Reading an antibody interface on an SCP2 domain-containing protein from Brachyspira

The site on this target poses a mixed chemical problem. Greasy and aromatic residues (Ile75, Tyr76, Leu77, Ile81, Phe86, Phe93) lie among acids (Glu73, Asp79, Asp83, Asp97) and bases (Lys85, Arg90, Arg100). A binder must cover the greasy part while placing its own charges beside suitable partners. The binder here is an antibody Fv; H: marks its heavy chain and L: its light chain, and residues are numbered sequentially along each chain. Both the structures and the binding effects below are computed predictions; nothing was measured.

Target, possibly one domain of the full protein: MQISNQEKEELLNRKYKETKENIKVKISNILTGIENINIEITPFDIIVKIKDEIIIRASLDIHKKISIKYSYEKIYLTDNIDDVKFDLYRNIFNAFDLLRKDNIKNKVSKILEEDIFIFHDFIFDTLAA

Starting design: VH: QVQLVQSGAEVKKPGSSVKVSCKASGYTFSLSFMHWVRQAPGQGLEWIGYILPAYGRIEYNQKFKDKATITADESTNTAYMELSSLRSEDTAVYYCARRARGVLYWGQGTLVTVSS VL: DIQMTQSPSTLSASVGDRVTITCSASSSVSYVHWYQQKPGKAPKLLIYTTSNLHSGVPARFSGSGSGTEFTLTISSLQPDDFATYYCHQVYGGRSTFGQGTKVEVK

The predicted pose of the binder on its target:
């Protein structure tokens, strides 16, 4: 139970990297054919992106209640869809088409719900040690 | 000034097809969603589908997937909807509608009457 | 697709009445739009994004709601308001309309 602050920082940094890569692999296997999936993670959030565009945010509040929001609706609200980013928007449309299927959406949601709890608890258990 | 001008009324026999046109002006046709909506006599509005012309993206209401074919001609800024294997139940007013800011802005409607 | 159910389907009212039309969604939606349609004419926008009056719409019209329940209210019905009203939602580019509410003279 004697962990230095330097050892804590190294353990946390490794866990961030491992968790991001693990979630990226799981999500990429479910969202087949979708390129440039990236994961950002904090003790309270998992953010799924295509390149730099957020498509899903899973959040854990201080009472450990989870919310998941899908951000792809913005593309359908614009008057003109920018064709300079044609491949990016096609990729986002394809991701949305997959996520519209209940079985796909449920698999993604389950991964994000489970992994946010595991990561949150690991971070705070490590800080307390 | 945005305008959607639809083709004129059609009277068709059962089993035939009809192609309704919607000529757009006053906005960037190829980069905007164009929707089709029908209204049978005395009935409500039913969404048929949309096209995003530059992306070649088309989605249909499942009810109309085997009935309607949505296309667009970017060179003439014109959207089309073809109805196949017409039946009397296909008698309706068919609207094109531009989606802007999440809402629909409607053409004048095209009455398609199917009778023997 | 999200289903939209309007209530009532038909409403008989007199000039001066307060009229309330409801629209229920099968799943939570962020907002709805309201259209007015008169016989032989295309629908026209009344209210966008739940509560915003479209340009030229009289102040007697108002909208409210959130989640799965939305309302259109006409505070004092006028002769021009006898028409059919539709709620409209969009999710993932796909549109759904309520079945309509016909407001007719009593």
């Amino acid at each position: 139970m004697q962990i230095s602050n330097q050892e804590k920082e190294e353990l946390l940094n490794r866990k961030y990297k491992e968790t991001k890569e693990n979630i990226k692999v799981k999500i990429s296997n479910i969202l087949t054919g979708i390129e440039n999936i990236n994961i950002e993670i904090t003790p309270f959030d998992i953010i799924v992106k295509i390149k730099d565009e957020i498509i899903i945010r899973a959040s854990l509040d201080i009472h450990k209640k989870i919310s998941i929001k899908y951000s792809y609706e913005k593309i359908y609200l614009t008057d003109n869809i920018d064709d300079v980013k044609f491949d990016l928007y096609r990729n986002i449309f394809n991701a949305f088409d997959l996520l519209r299927k209940d079985n796909i959406k449920n698999k993604v949601s389950k991964i994000l719900e489970e992994d946010i709890f595991i990561f949150h608890d690991f971070i705070f258990d490590t800080l307390a040690a | 000034q945005v305008q959607l001008v639809q083709s004129g009324a059609e009277v068709k026999k059962p089993g035939s097809s009809v192609k309704v046109s919607c000529k757009a002006s006053g906005y960037t046709f190829s980069l905007s969603f164009m929707h089709w909506v029908r209204q049978a006599p005395g009935q409500g509005l039913e969404w048929i589908g949309y096209i995003l012309p530059a992306y070649g993206r088309i989605e249909y209401n499942q009810k109309f997937k085997d009935k309607a074919t949505i296309t667009a001609d970017e060179s003439t800024n014109t959207a089309y909807m073809e109805l196949s294997s017409l039946r009397s139940e296909d008698t309706a007013v068919y609207y094109c509608a531009r989606r802007a800011r999440g809402v629909l802005y409607w053409g004048q409607g095209t009455l398609v009457t199917v009778s023997s | 697709d999200i289903q939209m159910t309007q209530s009532p389907s038909t409403l008989s009212a007199s000039v001066g009445d307060r009229v309330t039309i409801t629209c229920s969604a099968s799943s939570s939606v962020s907002y709805v739009h309201w259209y007015q349609q008169k016989p032989g004419k295309a629908p026209k926008l009344l209210i966008y994004t739940t509560s915003n009056l479209h340009s030229g719409v009289p102040a007697r019209f108002s909208g409210s709601g959130s989640g799965t329940e939305f309302t259109l209210t006409i505070s004092s019905l006028q002769p021009d308001d006898f028409a059919t009203y539709y709620c409209h939602q969009v999710y993932g580019g796909r549109s759904t309309f309520g079945q309509g509410t016909k407001v007719e003279v009593k």

Each trial changes the working design, meaning the best one so far, and is compared with it.

What happens if a small side chain in CDR-H3 becomes a polar amide? The mutation is H:A100N. H:Ala100 makes only slight contact with target Asp79.

Result: the mutant ranks lower, and the working design stays. The model gives no reliable placement for H:Asn100, so its contacts cannot be read. One possible reason is that the larger, polar amide fits less easily than a methyl group.

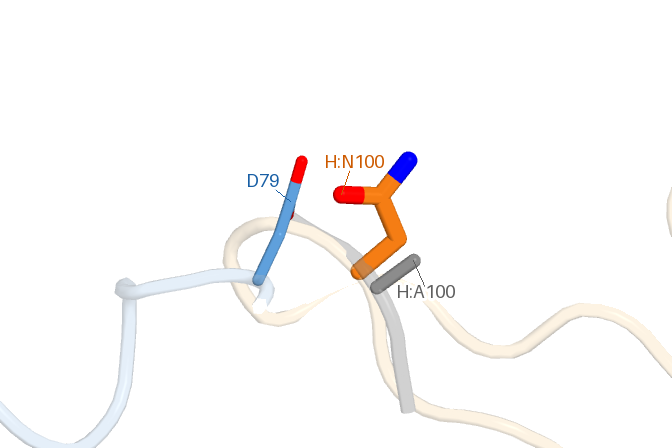
H:A100N beside target Asp79, with the old side chain in gray, the new one in orange and target residues in blue. Only one of the repeated predictions is pictured each time, with dashes for its possible hydrogen bonds; the discussion ignores those that don't recur across predictions.

Can the site do without an aromatic ring in CDR-H1 while CDR-L3 gains a positive charge? The mutations are H:F33A + L:Y91R. H:Phe33 packs against target Tyr76, Ile81 and Phe93. L:Tyr91 hydrogen-bonds to target Tyr72 and packs against Glu73.

Result: the pair is predicted to be strongly damaging and is dropped. Neither new residue has a dependable modelled position. Alanine is too small to replace the ring's packing, which may contribute, but the two mutations cannot be separated here.

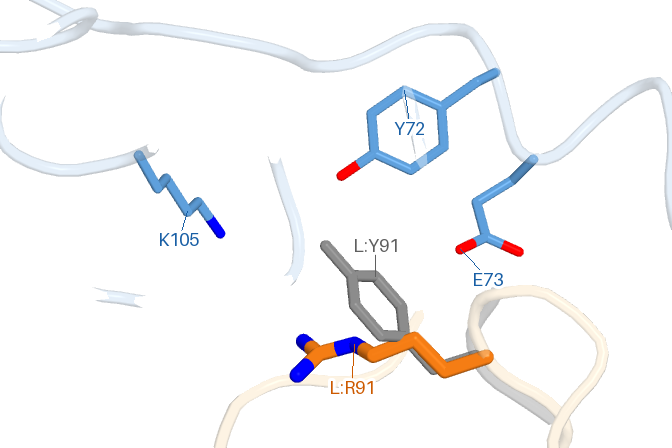
L:Y91R laid onto the earlier design's pose, with target Tyr72, Glu73 and Lys105.

What does a positive charge do at the tip of CDR-H1? The mutation is H:L31K. H:Leu31 packs against target Asn80 and Asp83, and its backbone hydrogen-bonds with the backbone of Ile81.

Result: the modelled interface improves greatly, and H:Lys31 joins the working design. The backbone bond remains, and the lysine forms a salt bridge with target Asp83. Opposite charges probably suit this spot better than leucine beside an acid. The gain comes even though H:Phe33 loses its packing on Ile81 and Phe93.

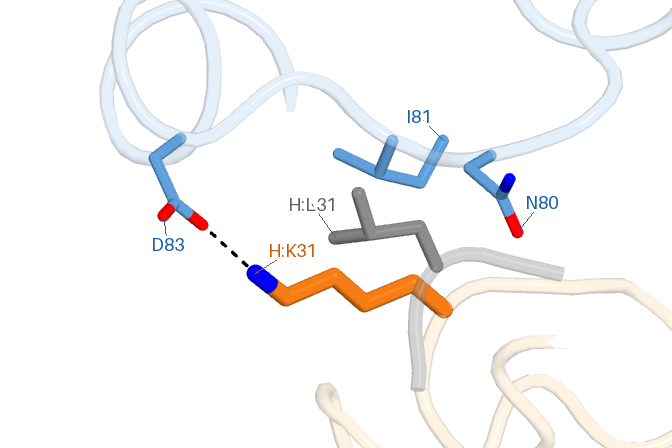
H:L31K with target Asn80, Ile81 and Asp83.

Does CDR-L1 need its aromatic residue? The mutation is L:Y31Q. L:Tyr31 lightly touches target Leu77.

Result: the change is expected to reduce affinity by a large margin, so tyrosine stays. L:Gln31 still grazes Leu77, and other contacts even appear, including H:Phe33 packing on Phe93. The contacts therefore do not explain the drop; losing an aromatic surface next to leucine is only a possible cause.

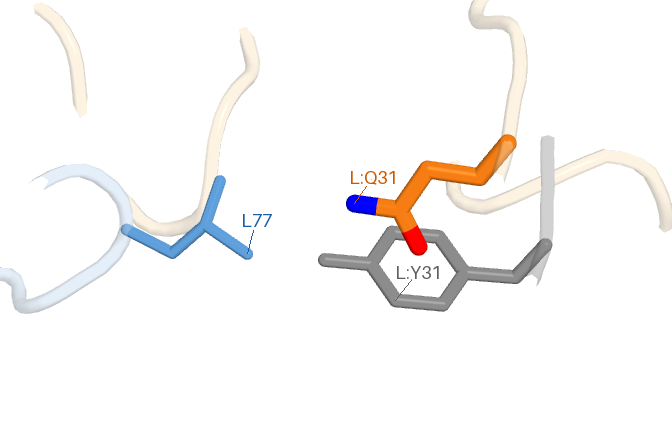
L:Y31Q beside target Leu77.

Can CDR-L3 make use of a negative charge? The mutation is L:G92D. L:Gly92 has no side chain to offer, but its backbone hydrogen-bonds to target Glu73.

Result: the mutant ranks higher, and L:Asp92 is carried forward. The backbone bond is kept, and the new side chain forms a salt bridge with target Arg100. That pairing of opposite charges is the likely source of the gain, although L:Arg94 now sits near Arg100 with a like charge.

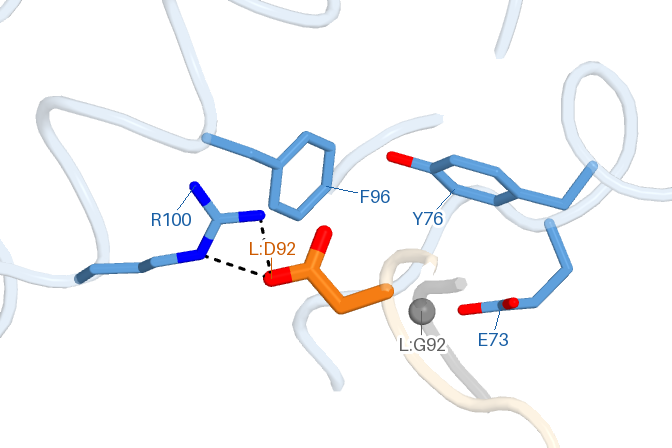
L:G92D with target Glu73, Tyr76, Phe96 and Arg100.

Would a neutral polar residue serve as well at that position? The mutation is L:D92T. L:Asp92 holds the backbone bond to target Glu73 and the salt bridge with Arg100.

Result: the swap is predicted to hurt, and aspartate stays. L:Thr92 keeps the backbone bond but has no charge with which to hold Arg100, so the missing salt bridge is the probable reason.

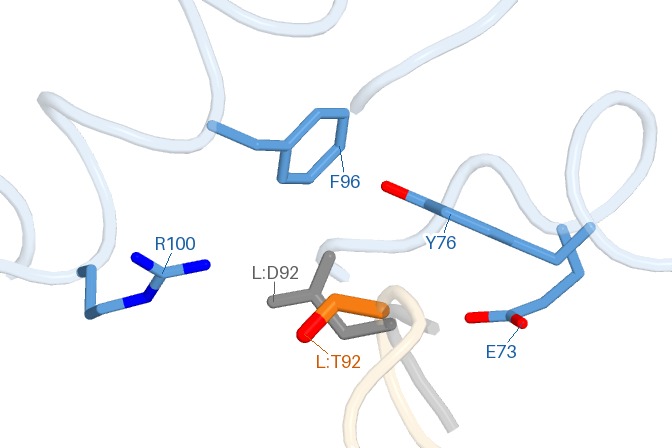
L:D92T with target Glu73, Tyr76, Phe96 and Arg100.

How much do two tyrosine hydroxyls matter? The mutations are H:Y27F + L:Y31F. H:Tyr27 has no lasting contact with the target, while L:Tyr31 lightly touches target Leu77.

Result: the modelled interface deteriorates badly, and both tyrosines remain. No trustworthy placement emerges for either phenylalanine. Both rings are kept and only hydroxyls are lost, so the polar groups may matter, but the old contacts do not show how, or which mutation is responsible.

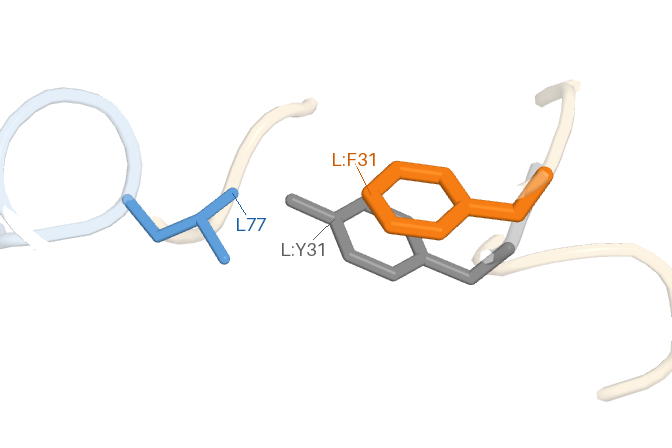
L:Y31F beside target Leu77.

What if two charged heavy-chain residues become greasy? The mutations are H:E59L + H:R99I. H:Glu59 forms a salt bridge with target Arg100 but also lies near Asp97, a like charge. The side chain of H:Arg99 hydrogen-bonds to the backbone of target Tyr76.

Result: the pair is expected to help, and both mutations enter the working design. H:Leu59 has no lasting target contact, and H:Ile99 only grazes Tyr76. Elsewhere, H:Phe33 packs on Phe93, H:Tyr50 packs on Tyr76, and H:Arg98 forms a salt bridge with Asp79. Relief of the repulsion between H:Glu59 and Asp97 may contribute, but this trial cannot divide the credit.

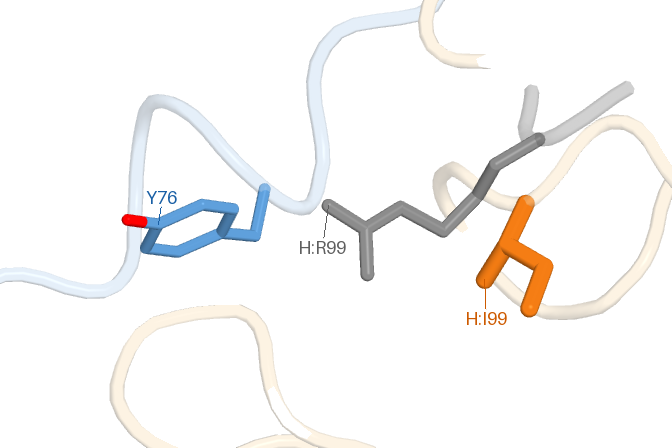
H:R99I beside target Tyr76.

Can more bulk in CDR-H2 be combined with an amide in CDR-H3? The mutations are H:A54I + H:A100N. H:Ala54 lightly touches target Phe86, and H:Ala100 now packs against Asp79.

Result: the double mutant ranks lower and is set aside. H:Ile54 does pack on Phe86, and H:Asn100 still packs on Asp79. However, the H:Arg98 salt bridge with Asp79 is gone, as is the packing of L:Thr49 on Leu77. Added size may have shifted these neighbors; the share of each mutation is unknown.

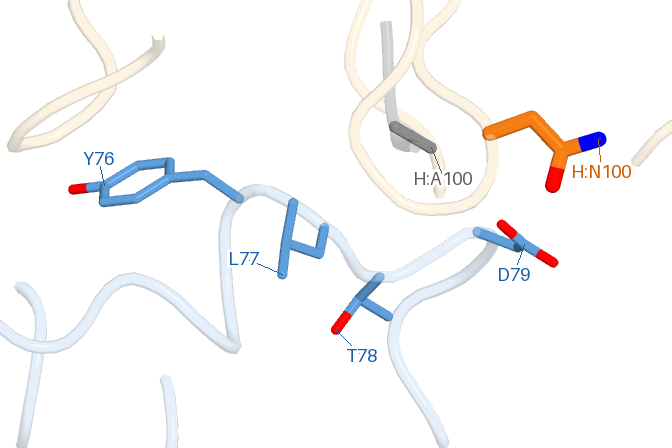
H:A100N with target Tyr76, Leu77, Thr78 and Asp79.

What does position 59 prefer when it is tested alone? The mutation is H:L59E, which restores the starting residue there. H:Leu59 has no lasting contact with the target.

Result: the mutation is predicted to be severely damaging, so leucine stays. H:Glu59 regains its salt bridge with target Arg100, but again sits near the like charge of Asp97. The H:Arg98 salt bridge with Asp79 and the packing of H:Tyr50 on Tyr76 disappear. Repulsion from Asp97 plausibly outweighs the regained pairing.

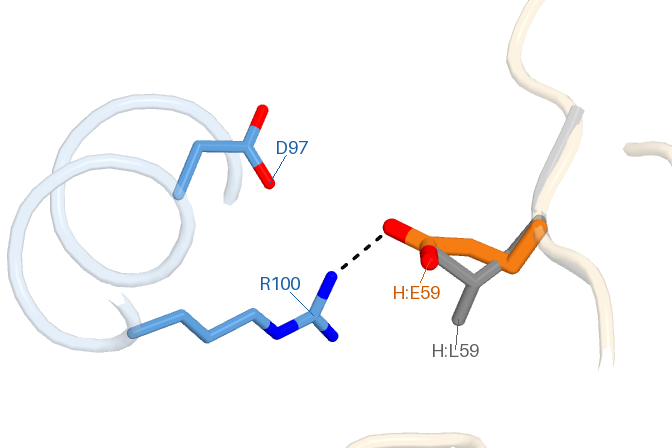
H:L59E with target Asp97 and Arg100.

Is there room for a slightly longer greasy side chain in CDR-L3? The mutation is L:V90L. L:Val90 lightly touches target Glu73 and Tyr76.

Result: affinity is expected to fall sharply, and valine is retained. L:Leu90 has no lasting target contact, and the H:Arg98 salt bridge with Asp79 is lost. The extra size may disturb the surrounding fit.

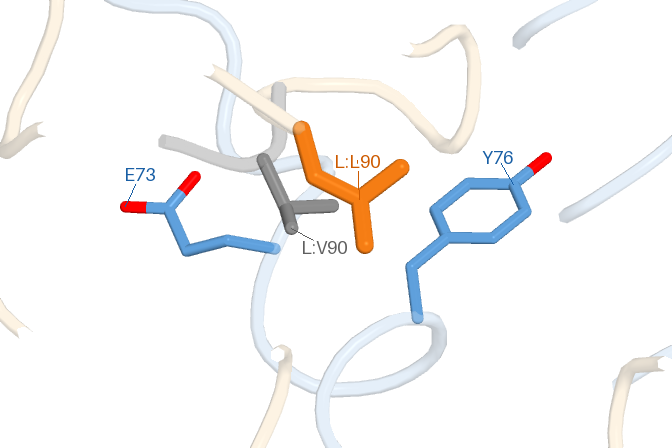
L:V90L with target Glu73 and Tyr76.

Does a different ring in CDR-L3 change the picture when position 59 is acidic? The mutations are H:L59E + L:Y91H. H:Leu59 lacks a lasting contact, while the side chain of L:Tyr91 hydrogen-bonds to the backbone of target Tyr70.

Result: the pair is predicted to be unfavorable, and the working design is unchanged. H:Glu59 returns to its salt bridge with Arg100 and its closeness to Asp97, while L:His91 hydrogen-bonds to Glu73. The like charges at position 59 remain a likely burden; the effect of histidine alone is unknown.

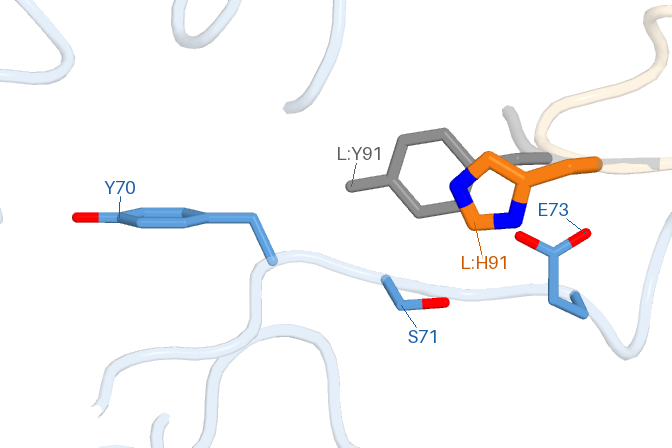
L:Y91H with target Tyr70, Ser71 and Glu73.

Can a neutral amide stand in for an arginine in CDR-H3? The mutations are H:L59E + H:R98Q. H:Leu59 has no lasting target contact, and H:Arg98 forms a salt bridge with target Asp79.

Result: the combination ranks far lower and is rejected. Neither new residue is placed reliably. Glutamine cannot supply arginine's charge for Asp79, but H:L59E is already damaging alone, so the cost of H:R98Q stays open.

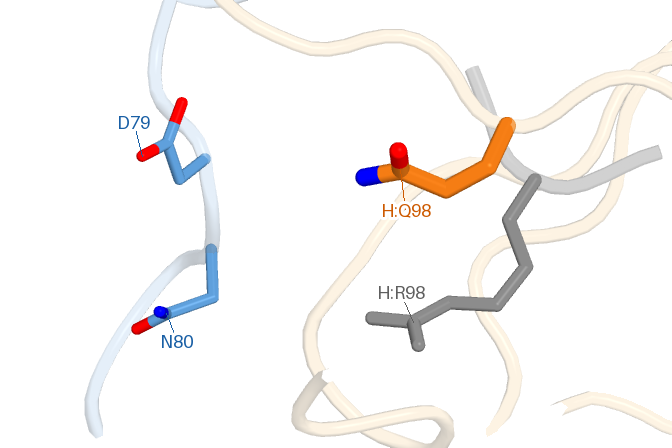
H:R98Q with target Asp79 and Asn80.

What does the large tyrosine in CDR-H2 contribute? The mutation is H:Y55P. H:Tyr55 packs against target Ile81, Phe86, Tyr89, Arg90 and Phe93, and its side chain hydrogen-bonds to the backbone of Phe86.

Result: the modelled interface deteriorates severely, and tyrosine stays. The proline variant has no dependable pose. Proline has neither an aromatic ring nor a hydroxyl, so it probably cannot replace this broad contact.

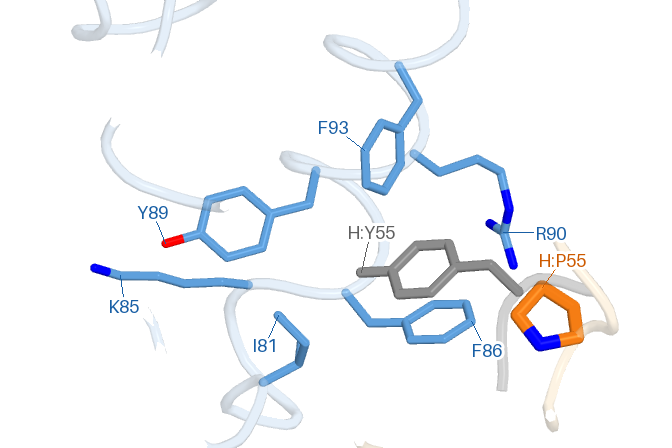
H:Y55P laid onto the earlier design's pose, with target Ile81, Lys85, Phe86, Tyr89, Arg90 and Phe93.

Will any greasy side chain do at position 33? The mutation is H:F33L. H:Phe33 packs against target Ile75, Tyr76 and Phe93.

Result: the swap is expected to hurt greatly, and phenylalanine stays. No reliable position is found for H:Leu33. Since leucine is also greasy, the missing aromatic ring is the likelier problem.

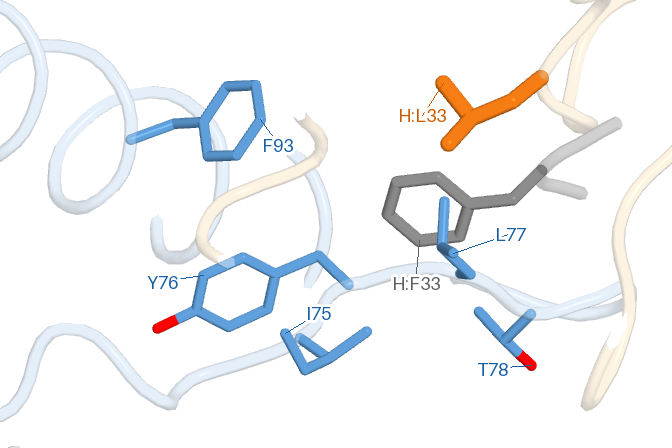
H:F33L with target Ile75, Tyr76, Leu77, Thr78 and Phe93.

The overall best is the working design carrying H:L31K + H:E59L + H:R99I + L:G92D. It is predicted to be far better than the starting design.

Final design: VH: QVQLVQSGAEVKKPGSSVKVSCKASGYTFSKSFMHWVRQAPGQGLEWIGYILPAYGRILYNQKFKDKATITADESTNTAYMELSSLRSEDTAVYYCARIARGVLYWGQGTLVTVSS VL: DIQMTQSPSTLSASVGDRVTITCSASSSVSYVHWYQQKPGKAPKLLIYTTSNLHSGVPARFSGSGSGTEFTLTISSLQPDDFATYYCHQVYDGRSTFGQGTKVEVK

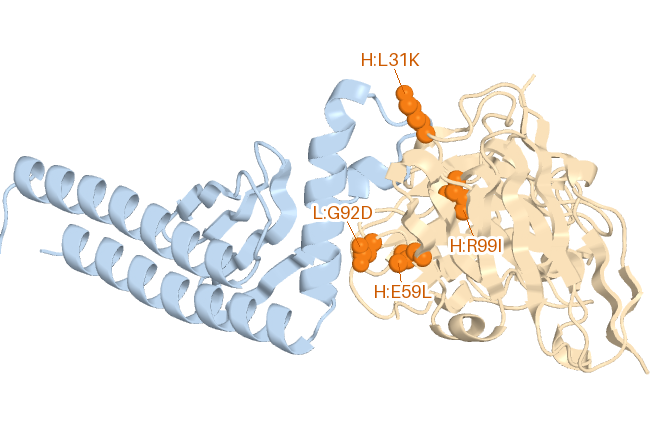
The whole final complex, with the target in pale blue, the binder in pale orange and the side chains that differ from the start as orange spheres.

What does this target want from a binder? The predictions favor aromatic residues over its greasy patch: phenylalanine at H:33, where leucine alone does badly, and tyrosine at H:55, where only proline was tried. They also favor charges matched to nearby partners: lysine at H:31 for Asp83, and aspartate at L:92 for Arg100, ahead of glycine or threonine. H:Arg98 pairs with Asp79, but its own value is not isolated.

A salt bridge is not enough if a like charge sits close by. At H:59, leucine is favored over glutamate, which lies near Asp97. Small changes in size or polarity can also be costly: valine is preferred to leucine at L:90, and alanine to asparagine at H:100, at least in the early design. Tyrosine at L:31 is best kept, since glutamine does badly alone and phenylalanine does badly in a pair. The separate effects of H:R99I and of changes at L:91 remain open.